Researcher: The target is the B component of bacterial mannitol/fructose-specific PTS enzyme II: MDKKRIKILAVCGMGLGSSLVLKMTIEKALKELGLEGDVQTADIVTAKGAGLDVDVIITSKELAEQLGEVKVPIVTVKNYVNVKEFVEGLKRVLNL

The starting nanobody, numbered sequentially along its chain, is: EVKLVESGGGLVQPGGSLRLSCAASGSGAGLFIMGWYRQTPGKQRDLVADIWSVGRTDYGDSVKGRFTISRDNTKNTVYLQMNSLKPEDTAVYYCYGFRSKDNQYWGQGTQVTVSS

The predicted pose of the binder on its target:
């Protein structure tokens, strides 16, 4: 069977620490769901650039508002260490 | 457990069309990826097309431009519109569903025969 790897873009603030925490929590959520994926991080400026080749964006409500309309689902999270929030958000947008 | 039920197979002339349907039912019938594989005797199952709940689609090279996959998430159903059918498309077509690496599902298969 083909490998099924979901591409996730984590859009975070300017701090490198928050991007690492966000990436780690997403990876834990993927493991809990039994999914494999590639998690990339980007700041808001990079994320607003042309050509988002990802399946899902995960970010804060505030940054989601700054992104505006995008063609991929956005999961918003409040607590970057709360794996449950990420799992529930991913279930919703992935039809799980 | 999830059960996949295919319909729409049959005999058709070259150049003709068929539409396959596959409905997922049962506990937790929502599936991240649904799609179709096909198999001829003595060969491995080959991807025909799949469609992800987020809208991504993948097609086998031999069917690009001729087949179109779609899904209705509210009915947990995937459709394969097969146009410009060729004798090479003759195979058993299997519905495929993916929830996770540990939860993958197959239908029983439906025969598609393209012959004069």
């Amino acid at each position: 069977m083909d490998k099924k790897r979901i591409k996730i873009l984590a859009v975070c603030g300017m701090g490198l620490g928050s991007s690492l925490v966000l990436k780690m929590t997403i990876e834990k959520a993927l493991k809990e769901l039994g999914l494999e994926g590639d998690v990339q991080t980007a700041d808001i400026v990079t994320a607003k650039g042309a050509g988002l080749d990802v399946d899902v964006i995960i970010t804060s409500k505030e940054l989601a508002e700054q992104l505006g309309e995008v063609k991929v689902p956005i999961v918003t999270v409040k607590n970057y260490v709360n794996v449950k929030e990420f799992v529930e958000g991913l279930k919703r947008v992935l039809n799980l | 457990e999830v059960k996949l039920v295919e319909s729409g197979g049959g005999l058709v002339q070259p150049g003709g069309s068929l539409r396959l349907s596959c409905a997922a039912s049962g506990s937790g019938a929502g599936l991240f990826i649904m799609g179709w594989y096909r198999q001829t005797p003595g060969k491995q199952r080959d991807l025909v097309a799949d469609i992800w709940s987020v809208g991504r689609t993948d097609y086998g090279d031999s069917v690009k431009g001729r087949f179109t996959i779609s899904r209705d998430n509210t009915k947990n159903t995937v459709y394969l519109q097969m146009n410009s059918l060729k004798p090479e498309d003759t195979a058993v077509y299997y519905c495929y569903g993916f929830r996770s690496k540990d939860n993958q599902y197959w239908g029983q298969g439906t025969q598609v025969t393209v012959s004069s």

Modeller: All structures and binding effects here are predictions, and none are measurements.

Researcher: True or false: Ser53Asp in the nanobody's CDR2 weakens binding.

Modeller: True, predicted binding is far weaker. Ser53 touches the target's Leu94 and hydrogen-bonds to its backbone. The variant has no reliable pose, perhaps because a carboxylate sits poorly against this greasy helix end.

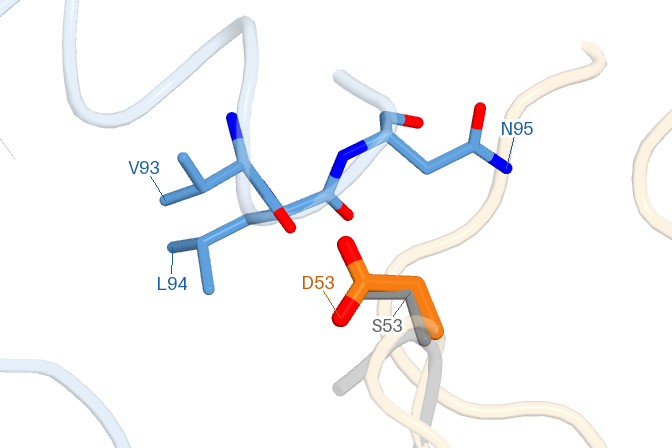
Ser53Asp is overlaid on the parent pose near target Leu94, with the old side chain gray, the new orange and target residues blue. Dashes in these pictures mark polar contacts in a single prediction; the text follows the consensus of the predictions, so the two can differ.

Researcher: How does Arg56Val in CDR2 with Ser100Arg in CDR3 fare against the parent sequence?

Modeller: It fares far worse in the predictions. Arg56 forms a salt bridge with target Asp55, which valine cannot do, and Ser100 rests against target Gly34, where arginine may be too bulky. With both changed and no dependable pose, the blame cannot be divided.

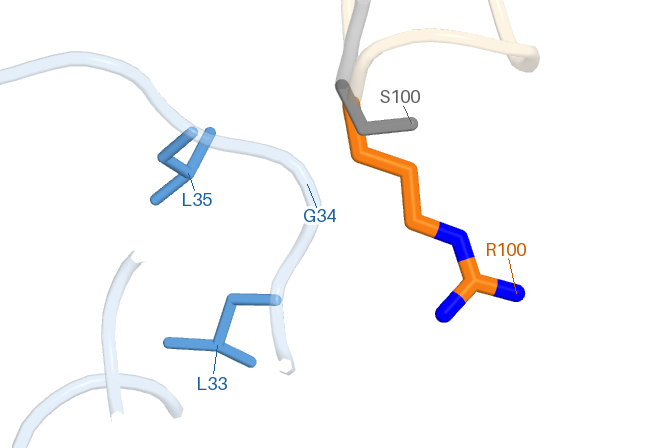
Ser100Arg is overlaid on the parent pose beside target Leu33, Gly34 and Leu35.

Researcher: Would Ser100Asn alone loosen the grip?

Modeller: No, the predicted grip stays about the same. Asparagine keeps the contact with target Gly34 and hydrogen-bonds to the Leu33 backbone, while binder Phe32 picks up target Leu35. These additions bring no clear benefit, so the parent sequence stays.

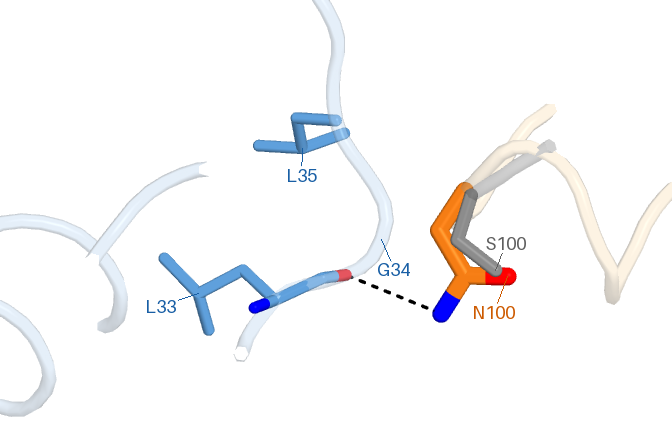
Ser100Asn is shown with target Leu33, Gly34 and Leu35.

Researcher: How does Arg99Gly in CDR3 change binding?

Modeller: It sharply erodes predicted binding, leaving the pose uncertain. Arg99 only grazes target Leu35 and Leu96, so contacts hardly explain this. Glycine may make the loop too flexible.

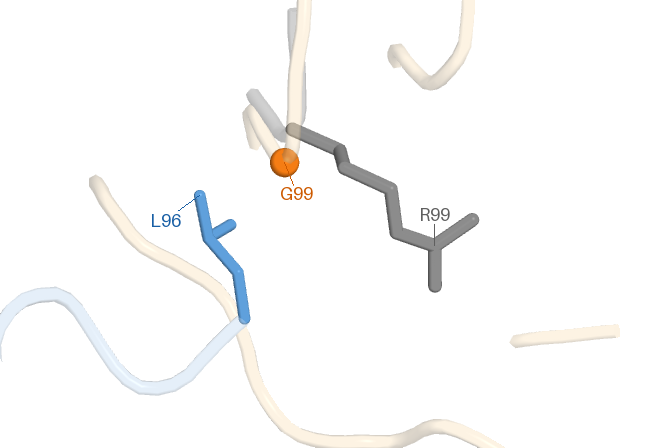
Arg99Gly is shown beside target Leu96.

Researcher: Does Ser53Asn outperform the parent sequence?

Modeller: No, it is predicted to underperform. Asparagine keeps both interactions with target Leu94, and binder Tyr37 gains a hydrogen bond to target Lys4, but binder Phe32 loses target Ile6. Both replacements for Ser53 are larger, which suggests space is tight.

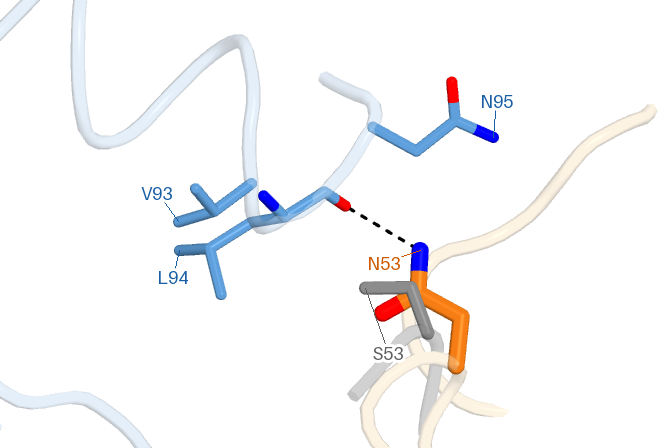
Ser53Asn is shown with target Val93, Leu94 and Asn95.

Researcher: True or false: Phe32Tyr in CDR1 with Ser100Lys makes a weaker binder.

Modeller: True, far weaker by prediction, with no trustworthy pose. Phe32 lies against target Ile6 and Leu94, a nonpolar patch that may reject a hydroxyl. Lysine also puts a long, charged chain by target Gly34, so either mutation could be responsible.

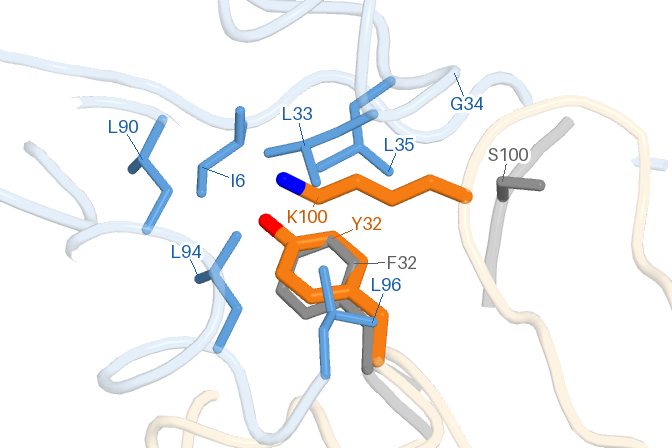
Phe32Tyr and Ser100Lys are overlaid on the parent pose near target Ile6, Gly34 and Leu94.

Researcher: How does Phe32Lys with Phe98Tyr in CDR3 compare?

Modeller: It fares far worse computationally, and its placement is unclear. Lysine brings charge to the target's Ile6 and Leu94 patch, while tyrosine adds a hydroxyl to a ring that touches target Lys4 and Leu35. Burying charge seems costlier, but neither mutation is isolated.

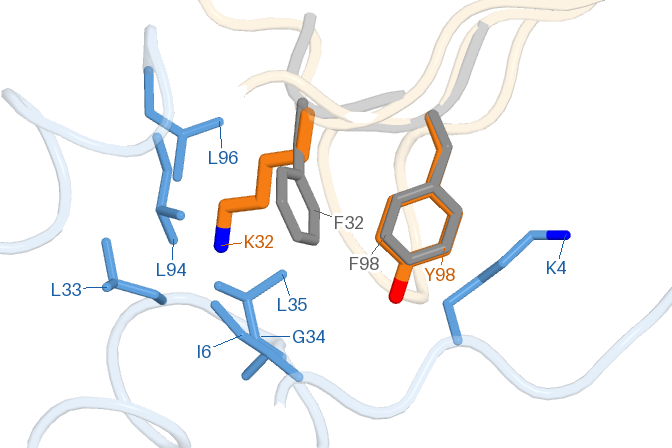
Phe32Lys and Phe98Tyr are overlaid on the parent pose near target Lys4, Ile6, Leu35 and Leu94.

Researcher: Would Phe32Tyr with Ser100Asn lose grip?

Modeller: Yes, the predicted grip loosens, and no convincing pose emerges. Ser100Asn alone is roughly neutral, so tyrosine is the likely cause, presumably because target Ile6 and Leu94 offer its hydroxyl a poor environment.

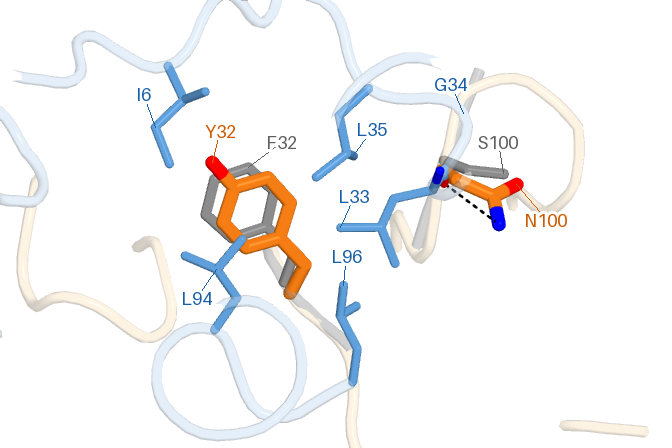
Phe32Tyr and Ser100Asn are shown with target Ile6, Gly34 and Leu94.

Researcher: What does Phe32Leu with Gln104Glu in CDR3 do to binding?

Modeller: It boosts predicted binding. Leucine stays nonpolar and keeps target Leu94, though it gives up Ile6. Gln104 has no steady partner, whereas glutamate forms a salt bridge with target Lys4. Binder Arg56 also gains a hydrogen bond to the target's Arg5 backbone. Neither mutation can claim sole credit, and both enter the parent sequence.

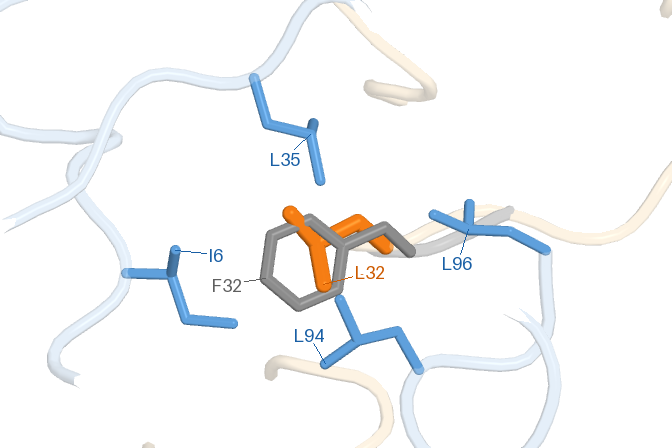
Phe32Leu is shown with target Ile6, Leu35, Leu94 and Leu96.

Researcher: Does Phe98Trp outperform this new parent sequence?

Modeller: Yes, it is predicted to bind better. In this parent, Phe98 touches only target Lys4, while tryptophan reaches Leu35 too. The broader ring probably covers more nonpolar surface between the lysine's hydrocarbon stem and the leucine. Trp98 is carried forward.

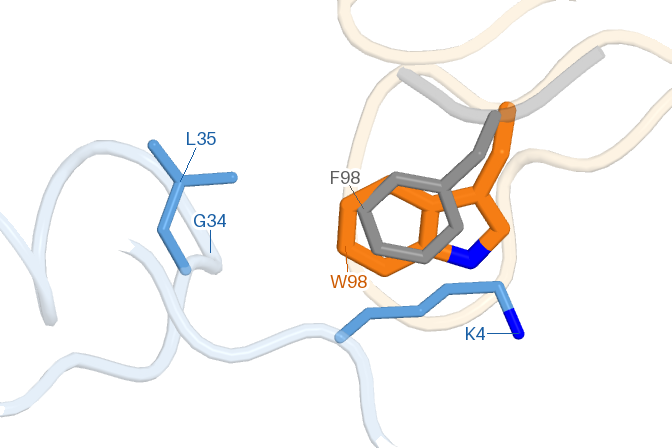
Phe98Trp is shown with target Lys4, Gly34 and Leu35.

Researcher: True or false: Arg56Tyr weakens binding.

Modeller: True, the prediction is far weaker, without a settled pose. Arg56 pairs with target Asp55 and hydrogen-bonds to the Arg5 backbone. Tyrosine cannot form that salt bridge, which apparently matters more than any repulsion between arginine and the nearby target Lys7.

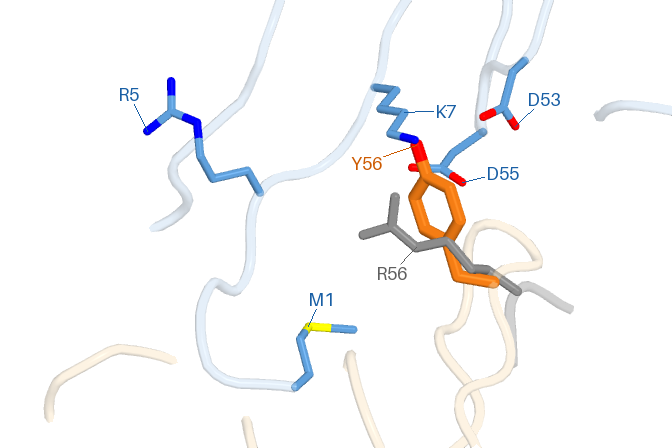
Arg56Tyr is overlaid on the parent pose near target Arg5, Lys7 and Asp55.

Researcher: How does Tyr96Asn in CDR3 with Ser100Asn fare?

Modeller: About equally, by prediction. Asn96 loses tyrosine's contact with target Lys4, and binder Ser53 no longer packs against target Leu94. Meanwhile Asn100 bonds to the target's Leu33 backbone, and binder Lys101 settles against Gly34. Gains may offset losses, and the parent sequence is unchanged.

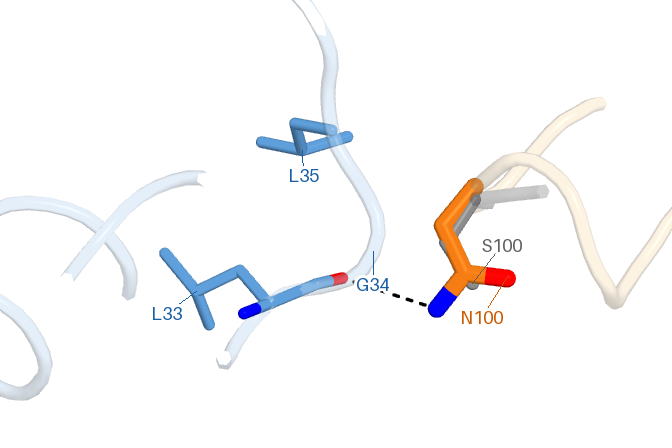
Ser100Asn is shown with target Leu33, Gly34 and Leu35.

Researcher: Would Arg56Gln with Tyr96Asp lose grip?

Modeller: Yes, the modelled grip loosens greatly, and the pose is unresolved. Glutamine lacks the charge to pair with target Asp55, and aspartate removes the ring lying against target Lys4. Every variant lacking Arg56 does badly, making its loss the suspect, though Asp96 may contribute.

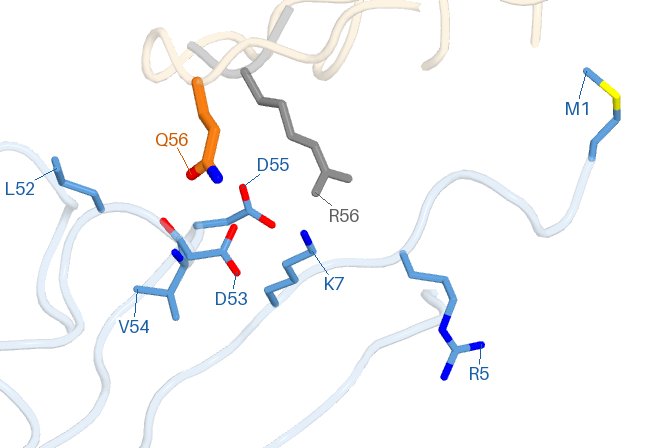
Arg56Gln is shown near target Arg5, Lys7 and Asp55.

Researcher: How does Trp52Phe in CDR2 change binding?

Modeller: It erodes predicted binding. Trp52 spans target Lys4, Arg5 and Ile6. Phenylalanine keeps Lys4 and Ile6 but trades Arg5 for Lys3, while binder Leu32 gains Ile6. The smaller ring probably covers this stretch less snugly.

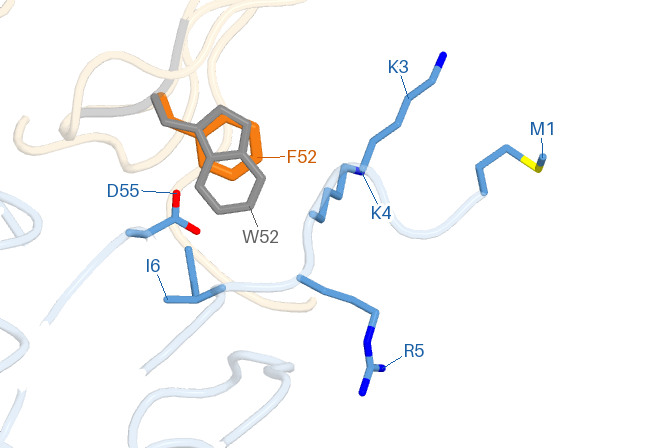
Trp52Phe is shown with target Lys3, Lys4, Arg5 and Ile6.

Researcher: Does Asp58Asn in CDR2 with Ser100Asn outperform the parent sequence?

Modeller: Yes, it outperforms in the predictions, and both mutations are kept. Asn100 again adds the hydrogen bond to the target's Leu33 backbone, and binder Lys101 nestles against Gly34. Position 58 makes no steady contact before or after, so any effect of removing its charge is presumably indirect. Ser100Asn alone is neutral in the starting sequence, so its bond may not explain the gain.

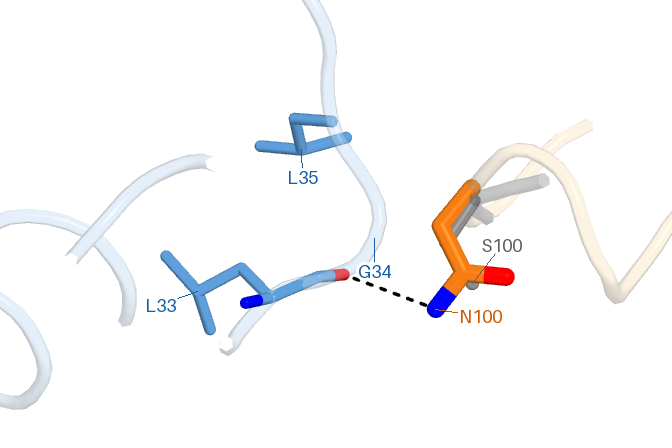
Ser100Asn is shown beside target Leu33, Gly34 and Leu35.

Researcher: True or false: Leu32Ala makes a weaker binder.

Modeller: True, predicted binding falls steeply. Leu32 presses against target Leu94, whereas alanine merely brushes Leu94 and Leu96. A methyl group seems too small to fill this nonpolar space.

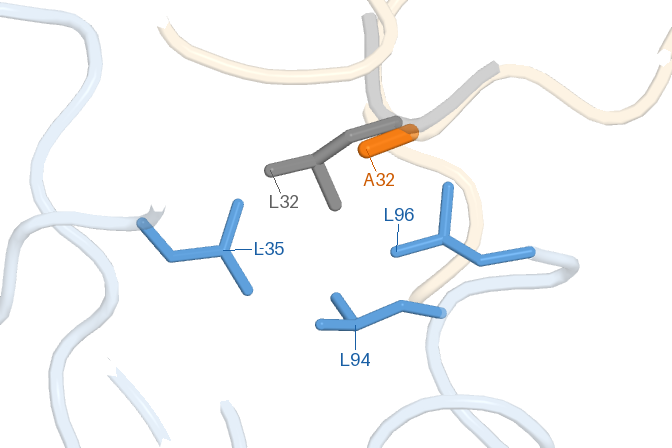
Leu32Ala is shown with target Leu35, Leu94 and Leu96.

Researcher: Which design is best overall?

Modeller: The one carrying Phe32Leu, Asp58Asn, Phe98Trp, Ser100Asn and Gln104Glu, which has a confidently modelled interface and far better predicted binding than the start: EVKLVESGGGLVQPGGSLRLSCAASGSGAGLLIMGWYRQTPGKQRDLVADIWSVGRTNYGDSVKGRFTISRDNTKNTVYLQMNSLKPEDTAVYYCYGWRNKDNEYWGQGTQVTVSS

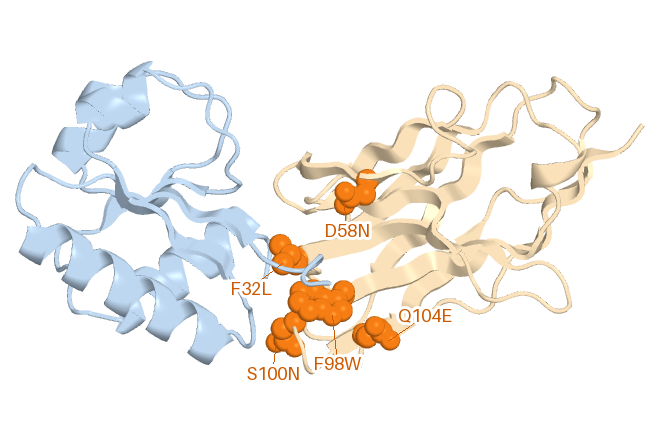
The final complex shows the target in pale blue, the binder in pale orange and the mutated side chains as orange spheres.

Researcher: What does this target want from a binder?

Modeller: The predictions favor nonpolar bulk and a few well-placed polar groups. They prefer leucine at binder position 32 against target Leu94, and tryptophans at 52 and 98, flanking target Lys4 and reaching Ile6 and Leu35 respectively. Arg56 supplies positive charge for target Asp55, and small Ser53 bonds to the Leu94 backbone. Asn100 and Lys101 hold the target backbone at Leu33 and Gly34. Asn58 and Glu104 arrive in favorable pairs, but their own value is uncertain, and Glu104's salt bridge is not evident in the final model.

The predictions argue against polar or tiny side chains at 32, a smaller ring at 52, larger residues at 53, uncharged replacements at 56 and glycine at 99. Long, positive side chains at 100 also look unfavorable, though they appear only alongside other mutations.